# Side-chain swaps in a nanobody directed at MoaE

The target was MoaE, a molybdenum cofactor biosynthesis protein from Enterococcus. The site comprised two helical stretches and their neighboring loops, mixing hydrophobic and charged side chains.

Target sequence: MANIRLQKEPIDIATESDRLRSPFVGGIVTFSGTVREWTGDQQTAAIDYTAYEGMAQKEMQRLVEEIQTKQLSITLIHRIGRLQPMETAVFIGVAAPHRQAAFVACEYIIDRLKERVPIWKKEIAPNLAQEDI

Starting nanobody sequence: QVQLQESGGGLVQAGGSLRLSCAASGSNISRRFIGWYRQAPGKEREQVAGIFKDVLTDYADSVKGRFTISRDNDTVYLQMNSLKPEDTAVYYCAARGPSPDYGGPVEYYWGQGTQVTVSS

The two are predicted to dock like this:
């Protein structure tokens, strides 16, 4: 079972995590990719995420299918649009009978997502001129 | 490109055991799900077992508890115990994804198959 989408709205992590529970699940591994405000001395005011949405959706489905088994429940949600610092840009949840399979699948999904899926980010710097006003 | 070569098939009495081997090579093989499939005459090919790395395993209900899939680097094994005549089939090893091509279905790369015959 897989739940895979692009989404403009903030991700309801509590609800998505609860959906992964079942009588056959003994381990749930989640990954949240969040927007950092500070990278060294560089400040990020926002990040704009854009995608070739049809292709991004298909590729997200494809990379999940590459490791999907009957024993895994997988959620993969990536946001599009403008995100503020501390917001979650990507949520991955993997539920399995045992934790090791959940870790392995979660790592596969995030690594392949970053390598293959046509989602772009543009970091938006603070407007220092507007701070003077 | 991915290449797969099965071995270990043969004739065995019911209740006996066989161990199949799949030597896999090619691009990104360590990060591919590799499965064992079987096809009996007149039937569709079905997945029997699968493994990703050495921990993520999957089994058909018909072989659960009798078959064990395992992996040592690029070699995947299928230990088949308590064999029954209905396990008679050609057994294939296959690797699925990843593929660098966008937008397509998940690709499968097949071996040549190895015959397993279980006699009464």
């Amino acid at each position: 079972m897989a739940n895979i989408r692009l989404q403009k709205e903030p991700i309801d992590i509590a609800t998505e995590s609860d959906r992964l529970r079942s009588p056959f699940v003994g381990g749930i591994v989640t990954f949240s990719g969040t927007v950092r405000e500070w990278t060294g001395d560089q400040q990020t005011a926002a990040i704009d995420y854009t995608a070739y949405e049809g292709m991004a959706q298909k590729e997200m489905q494809r990379l999940v299918e590459e490791i999907q088994t009957k024993q895994l429940s997988i959620t993969l949600i990536h946001r599009i649009g403008r995100l503020q610092p501390m917001e979650t840009a990507v949520f991955i949840g993997v539920a399995a009978p045992h934790r090791q399979a959940a870790f392995v699948a979660c790592e596969y999904i995030i690594d392949r997502l970053k390598e293959r899926v046509p989602i772009w980010k543009k970091e938006i710097a603070p407007n220092l001129a507007q701070e003077d006003i | 490109q991915v290449q797969l070569q099965e071995s270990g098939g043969g004739l065995v009495q019911a209740g006996g055991s066989l161990r199949l081997s799949c030597a896999a090579s090619g691009s990104n093989i360590s990060r591919r799900f590799i499965g064992w499939y079987r096809q009996a005459p007149g039937k569709e090919r079905e997945q029997v077992a699968g493994i990703f790395k050495d921990v993520l395993t999957d089994y058909a209900d018909s072989v659960k508890g009798r078959f064990t899939i395992s992996r040592d680097n690029d070699t995947v094994y299928l230990q088949m115990n308590s064999l029954k005549p209905e396990d008679t089939a050609v057994y294939y090893c296959a690797a699925r994804g990843p593929s660098p091509d966008y937008g397509g279905p998940v690709e499968y790369y097949w071996g040549q198959g190895t015959q397993v015959t279980v006699s009464s």

Residues are numbered sequentially along each chain, without antibody-specific numbering. The binder's CDR2 initially covered a hydrophobic patch around target Ile67, Val104 and Tyr108, while CDR3 followed the helix bearing target Arg62 and Glu66. Every structure and every gain, loss or tie described here was computed rather than measured. A script chose the binder swaps, each round building on the running best and being judged against it.

## Round 1: G97S+S99T

The predicted outcome of G97S+S99T was a loss of binding. In CDR3, Gly97 had grazed target Glu66 and Ser99 had hydrogen-bonded to target Arg62. Threonine retained a hydroxyl but added branching. The variant could not be placed reliably, leaving the cause unresolved.

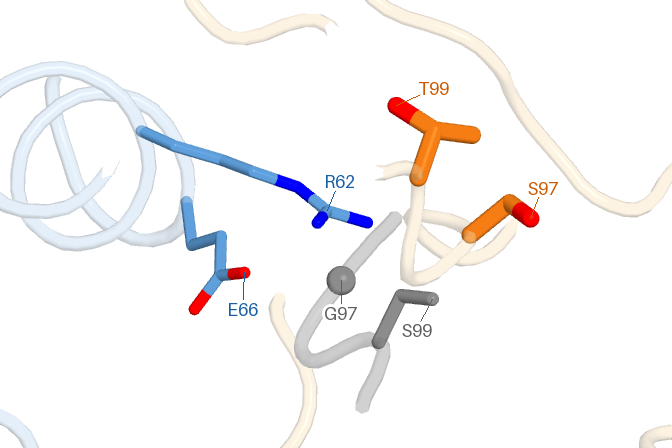
G97S+S99T overlaid on the earlier pose near target Arg62 and Glu66, with old side chains gray, new ones orange and target residues blue. These views use one predicted model apiece and draw its polar contacts as dashes; the text follows the consensus of the predictions, so the two can differ.

## Round 2: D58G

The sequence containing D58G was predicted to bind much more loosely. Asp58 in CDR2 had rested against target Thr69. Glycine removed that side chain and may have loosened the backbone, though no dependable pose emerged to show it.

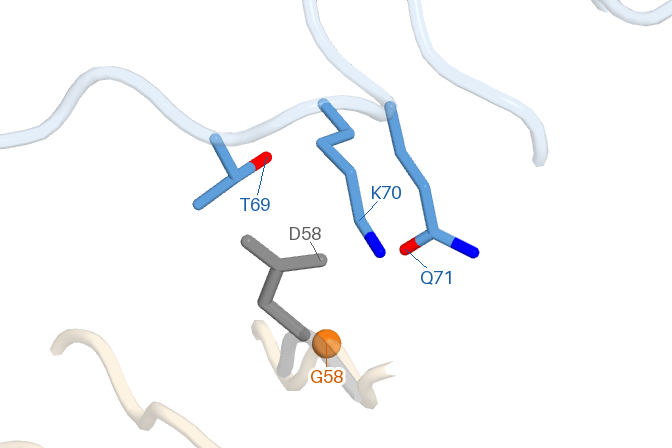
D58G overlaid on the earlier pose, beside target Thr69, Lys70 and Gln71.

## Round 3: P98E+P105I

For P98E+P105I, the short version was likely much worse binding. These CDR3 prolines had made only light contact, Pro98 with target Glu66, Tyr108 and Arg116, and Pro105 with target Arg62. The variant's placement was uncertain, perhaps because the loop had lost their stiffening rings.

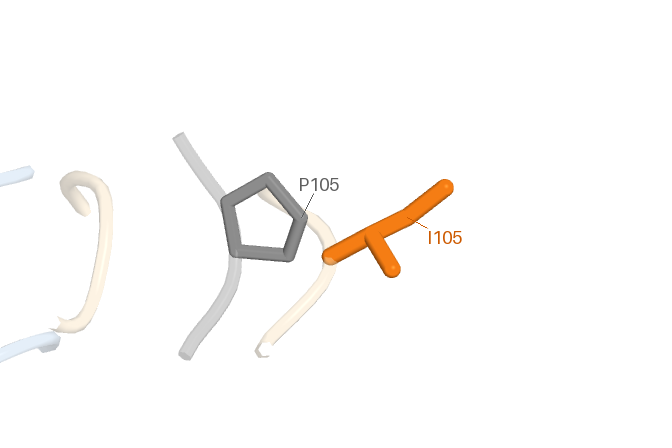
P105I overlaid on the earlier pose, with no target residue close enough to draw.

## Round 4: D58N+G103I

The computed outcome of D58N+G103I was a large loss of binding. Binder Asp58, beside target Thr69, lost its charge, while Gly103 in CDR3 gained bulk where it had skimmed target Met55, Lys58, Glu59 and Arg62. Crowding was plausible, but without a trustworthy pose neither swap could be singled out.

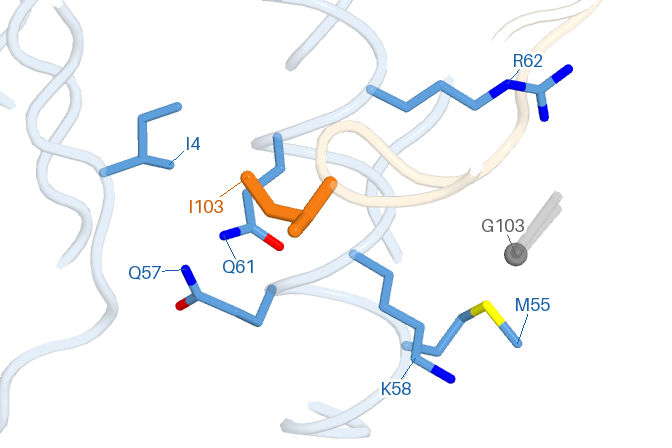
G103I overlaid on the earlier pose, near target Met55, Lys58, Gln61 and Arg62.

## Round 5: P98L

The sequence containing P98L was expected to bind more loosely, and its position remained uncertain. Since binder Pro98 had only brushed target Glu66, Tyr108 and Arg116, this single swap suggested that its backbone constraint mattered more than added hydrophobic surface.

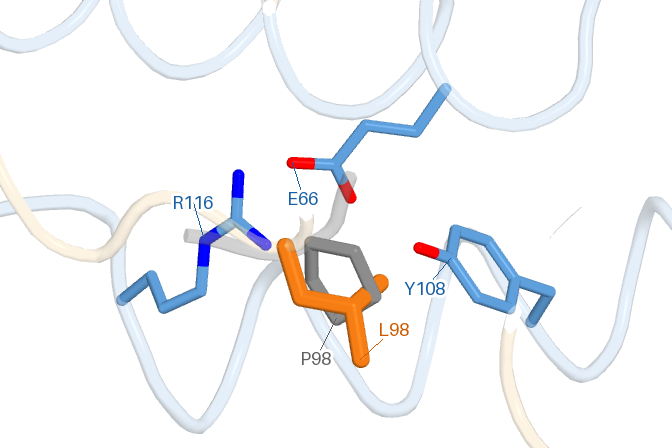
P98L with target Glu66, Tyr108 and Arg116.

## Round 6: D58G+Y102L

In short, D58G+Y102L gave likely better binding. Leu102 in CDR3 lay against target Met55 and Glu59, as tyrosine had, while binder Gly58 only grazed target Thr69 and Gln71. Binder Phe33 gained contact with target Ile67, binder Leu56 traded target Thr69 for Val104, and binder Tyr59 gained a backbone hydrogen bond to target Gln71.

Because D58G alone had fared poorly, Y102L appeared to make the difference, perhaps by fitting the methionine more compactly, although it was never tested alone. Both swaps entered the running best.

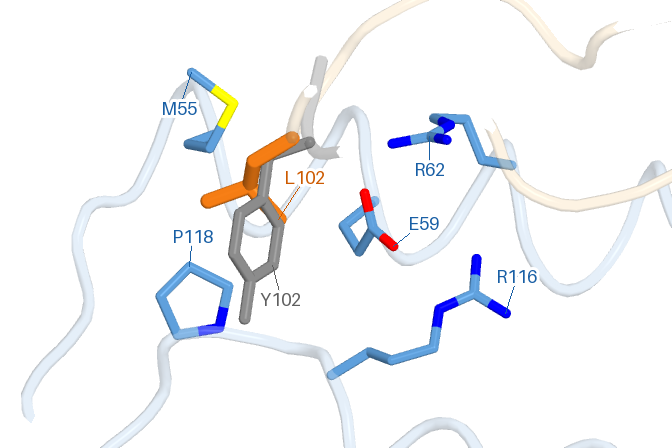
Y102L with target Met55, Glu59 and Pro118.

## Round 7: Y59I+P98I

The predicted result of Y59I+P98I was a large loss of binding, with no reliable pose. Tyr59 in CDR2 had bonded to target Gln71 through its backbone, which isoleucine could also do in principle. Binder Pro98 had by now settled against target Glu66. Losing its ring may again have hurt, but the swaps were not separated.

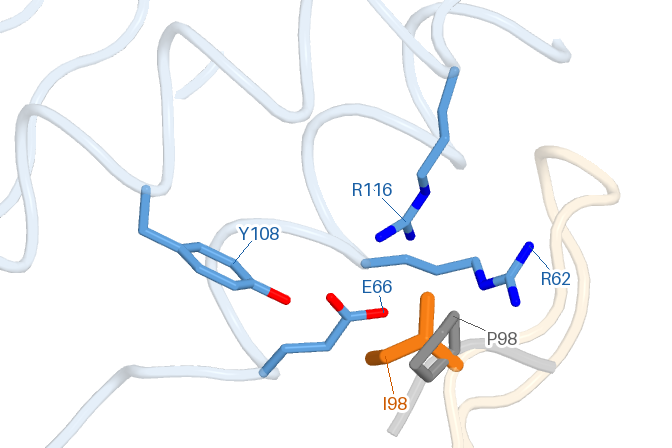
P98I overlaid on the earlier pose, near target Glu66, Tyr108 and Arg116.

## Round 8: P98G+L102T

The sequence containing P98G+L102T bound far more loosely in the model and could not be positioned with confidence. Glycine removed the ring that had met target Glu66, and threonine offered less hydrophobic surface than leucine to target Met55 and Glu59. Either change could have contributed.

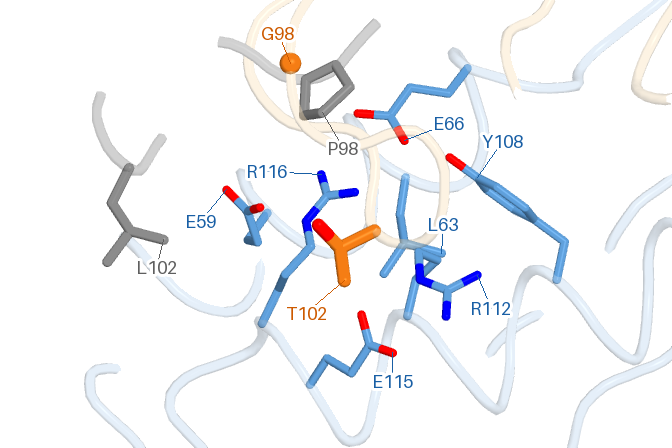
P98G+L102T overlaid on the earlier pose, near target Glu59, Glu66 and Arg116.

## Round 9: G104S

The short version for G104S was likely much worse binding. Gly104 in CDR3 had made a backbone hydrogen bond to target Arg62. Even a small side chain may have disfavored the loop's shape here, although the variant's pose was too uncertain to tell.

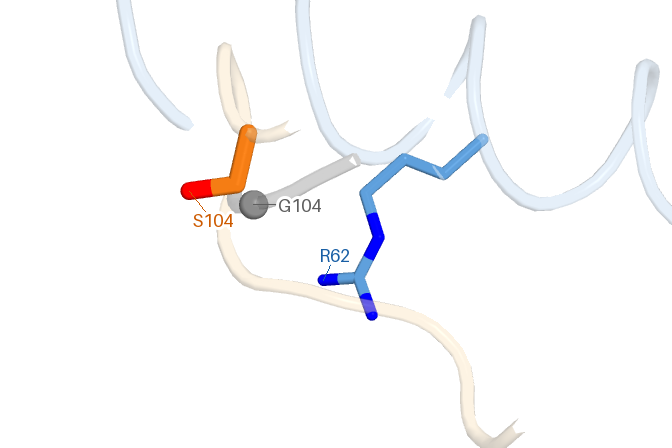
G104S overlaid on the earlier pose, beside target Arg62.

## Round 10: R31D

The predicted outcome of R31D was a gain in binding. Arg31 in CDR1 had placed a positive charge close to target Arg112, whereas aspartate formed a salt bridge with it. Turning repulsion into attraction offered a natural explanation, and the swap was carried forward.

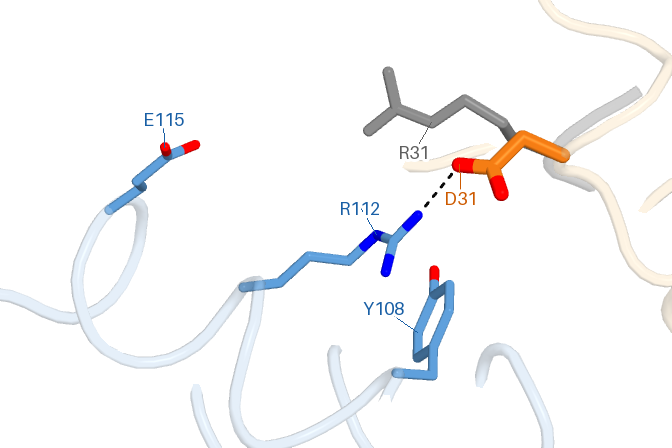
R31D with target Tyr108, Arg112 and Glu115.

## Round 11: D54T+D101E

The sequence containing D54T+D101E was predicted to bind more tightly. Position 54 in CDR2 had no persistent target contact before or after, and Glu101 in CDR3 kept aspartate's backbone hydrogen bond to target Arg62. Binder Arg96 actually lost its contacts with target Glu65 and Glu66. The contacts did not explain the gain, but both swaps joined the running best.

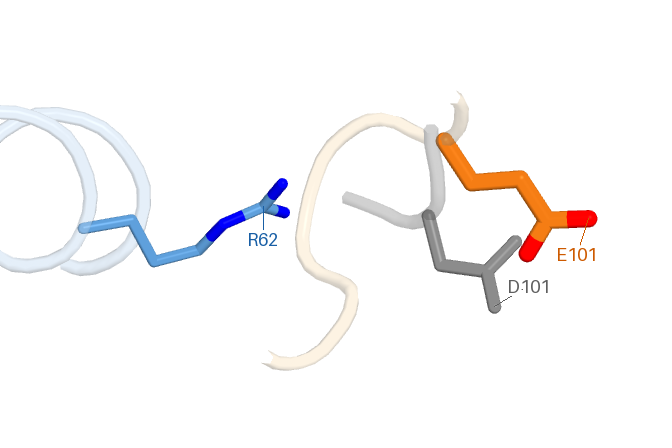
D101E beside target Arg62.

## Round 12: G97Y

For G97Y, the summary was likely much better binding. Binder Gly97 had brushed target Glu66, yet tyrosine made no lasting target contact. Instead, binder Arg96 regained its hydrogen bond to the target Glu65 backbone and its contact with Glu66, and binder Pro98 reached target Arg116. The ring may have helped indirectly by bracing CDR3. The swap was retained.

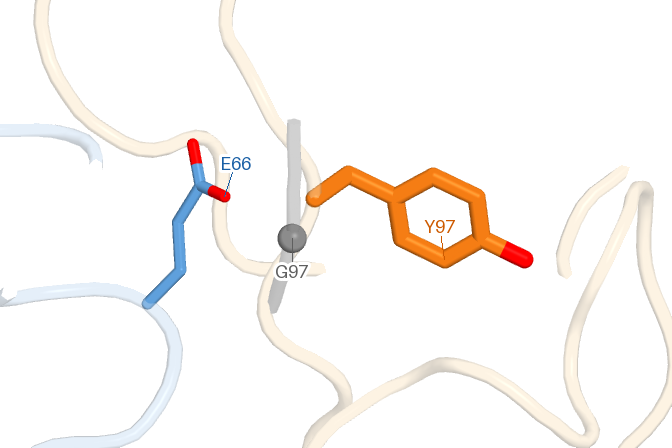
G97Y near target Glu66.

## Round 13: T57L

The computed outcome of T57L was no real change in binding. Thr57 in CDR2 had skimmed target Thr69 and Gln71. Leucine nestled against target Ile67 and Ala101 and bonded through its backbone to Thr69, while binder Arg32 gained a hydrogen bond to target Tyr108. However, binder Leu56 lost target Leu72 and Ala101, and binder Lys53 lost target Val104. The changes apparently cancelled, and the swap was not kept.

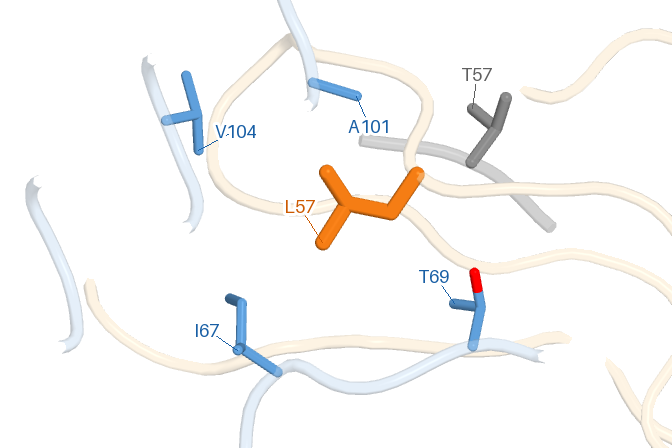
T57L with target Ile67, Thr69, Ala101 and Val104.

## Round 14: F52S

The sequence containing F52S was expected to bind far more loosely, and no credible pose was found. Phe52 in CDR2 had covered target Ile67, Val104 and Tyr108. A small, polar serine presumably left this hydrophobic patch unfilled.

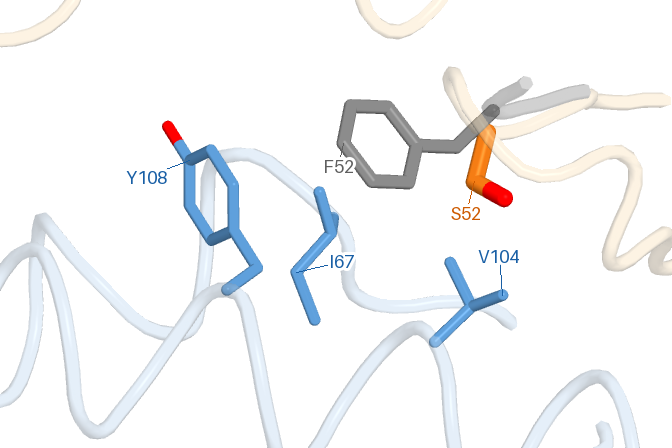
F52S overlaid on the earlier pose, facing target Ile67, Val104 and Tyr108.

## Round 15: R96N

In brief, R96N gave likely much worse binding. Arg96 in CDR3 had hydrogen-bonded to the backbone of target Glu65 and Gln68 and lain along Glu66. Asparagine merely grazed Glu66, probably lacking both the reach and the positive charge that suited this acidic helix end.

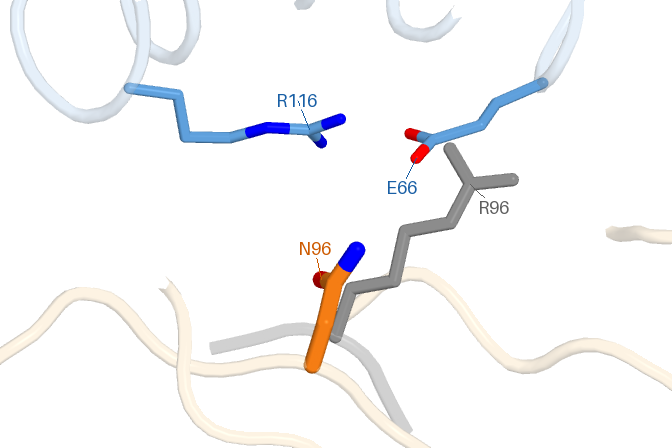
R96N near target Glu66 and Arg116, with the old binder overlaid on the new pose.

## Round 16: R32F+F52M

The predicted outcome of R32F+F52M was a large loss of binding, with the placement unresolved. Arg32 in CDR1 had lightly contacted target Tyr108. Flexible methionine may have covered target Ile67, Val104 and Tyr108 less well than the binder's Phe52 ring, but R32F could equally have been responsible.

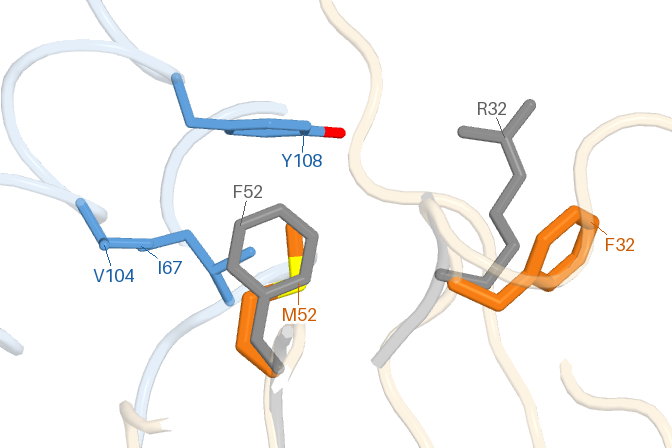
R32F+F52M overlaid on the earlier pose, near target Ile67, Val104 and Tyr108.

## Round 17: D31R

The sequence containing D31R was predicted to bind about as tightly as the running best. The salt bridge to target Arg112 reverted to a close pair of like charges, and binder Lys53 lost contact with target Val104. The contacts did not explain the tie, which suggested that the benefit in round 10 depended on the surrounding sequence. Binder Asp31 was kept.

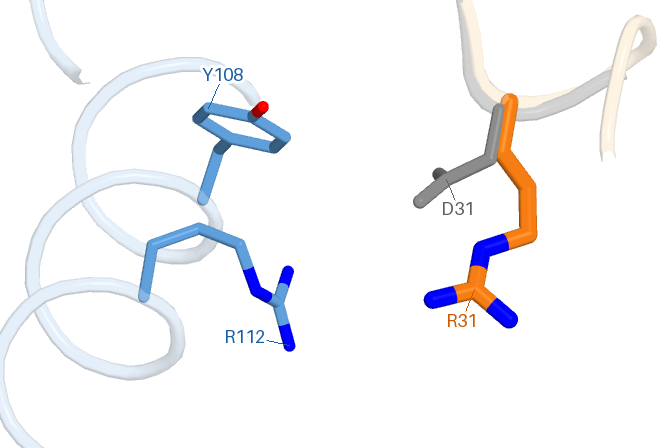
D31R with target Tyr108 and Arg112.

## Round 18: G104E+P105Y

The short version for G104E+P105Y was likely much worse binding. Binder Glu104 kept the backbone bond to target Arg62. Where proline had only grazed Arg62, binder Tyr105 lay against target Gln61, Arg62 and Glu65 and hydrogen-bonded to Gln61. However, binder Leu102 lost target Glu59 and Pro118, binder Gly103 lost its backbone bond to Glu59, and binder Arg32 approached the like-charged target Arg112. These costs apparently outweighed the new contacts.

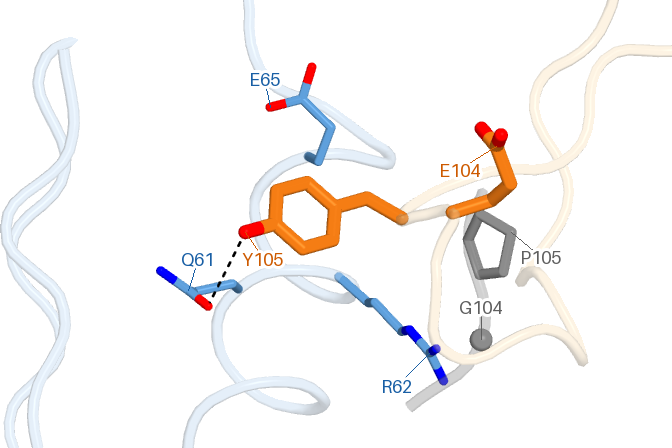
G104E+P105Y with target Gln61, Arg62 and Glu65.

## What the predictions favored

The best design came from round 12 and carried R31D+D54T+D58G+G97Y+D101E+Y102L. It had a confidently modelled interface and was predicted to bind far better than the starting nanobody.

Final sequence: QVQLQESGGGLVQAGGSLRLSCAASGSNISDRFIGWYRQAPGKEREQVAGIFKTVLTGYADSVKGRFTISRDNDTVYLQMNSLKPEDTAVYYCAARYPSPELGGPVEYYWGQGTQVTVSS

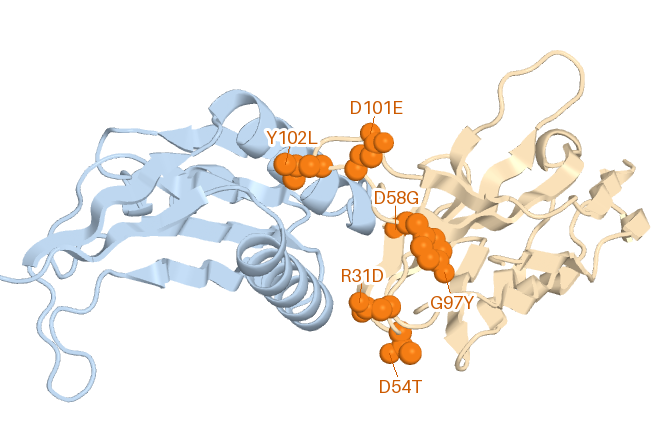
The final complex, with the target pale blue, the binder pale orange and side chains differing from the start as orange spheres.

The predictions favored hydrophobic cover for the target patch around Ile67, Val104 and Tyr108, supplied by the binder's aromatic Phe52 and supported by Phe33, Val55 and Leu56. They also favored a long, basic Arg96 on the binder, reaching the backbone of target Glu65 and Gln68, and a compact hydrophobic Leu102 against target Met55, Glu59 and Pro118. An acid at binder position 31 complemented target Arg112, though it was dispensable in the final design.

CDR3 shape appeared equally important. The models preferred tyrosine at binder position 97, proline at 98, and glycine at 104, whose backbone met target Arg62. Binder Gly103 and Pro105 also seemed worth keeping, although they were changed only in pairs with other swaps. The changes to avoid were shrinking binder Phe52 or Arg96, replacing those prolines and glycines, and adding contacts that displaced existing ones.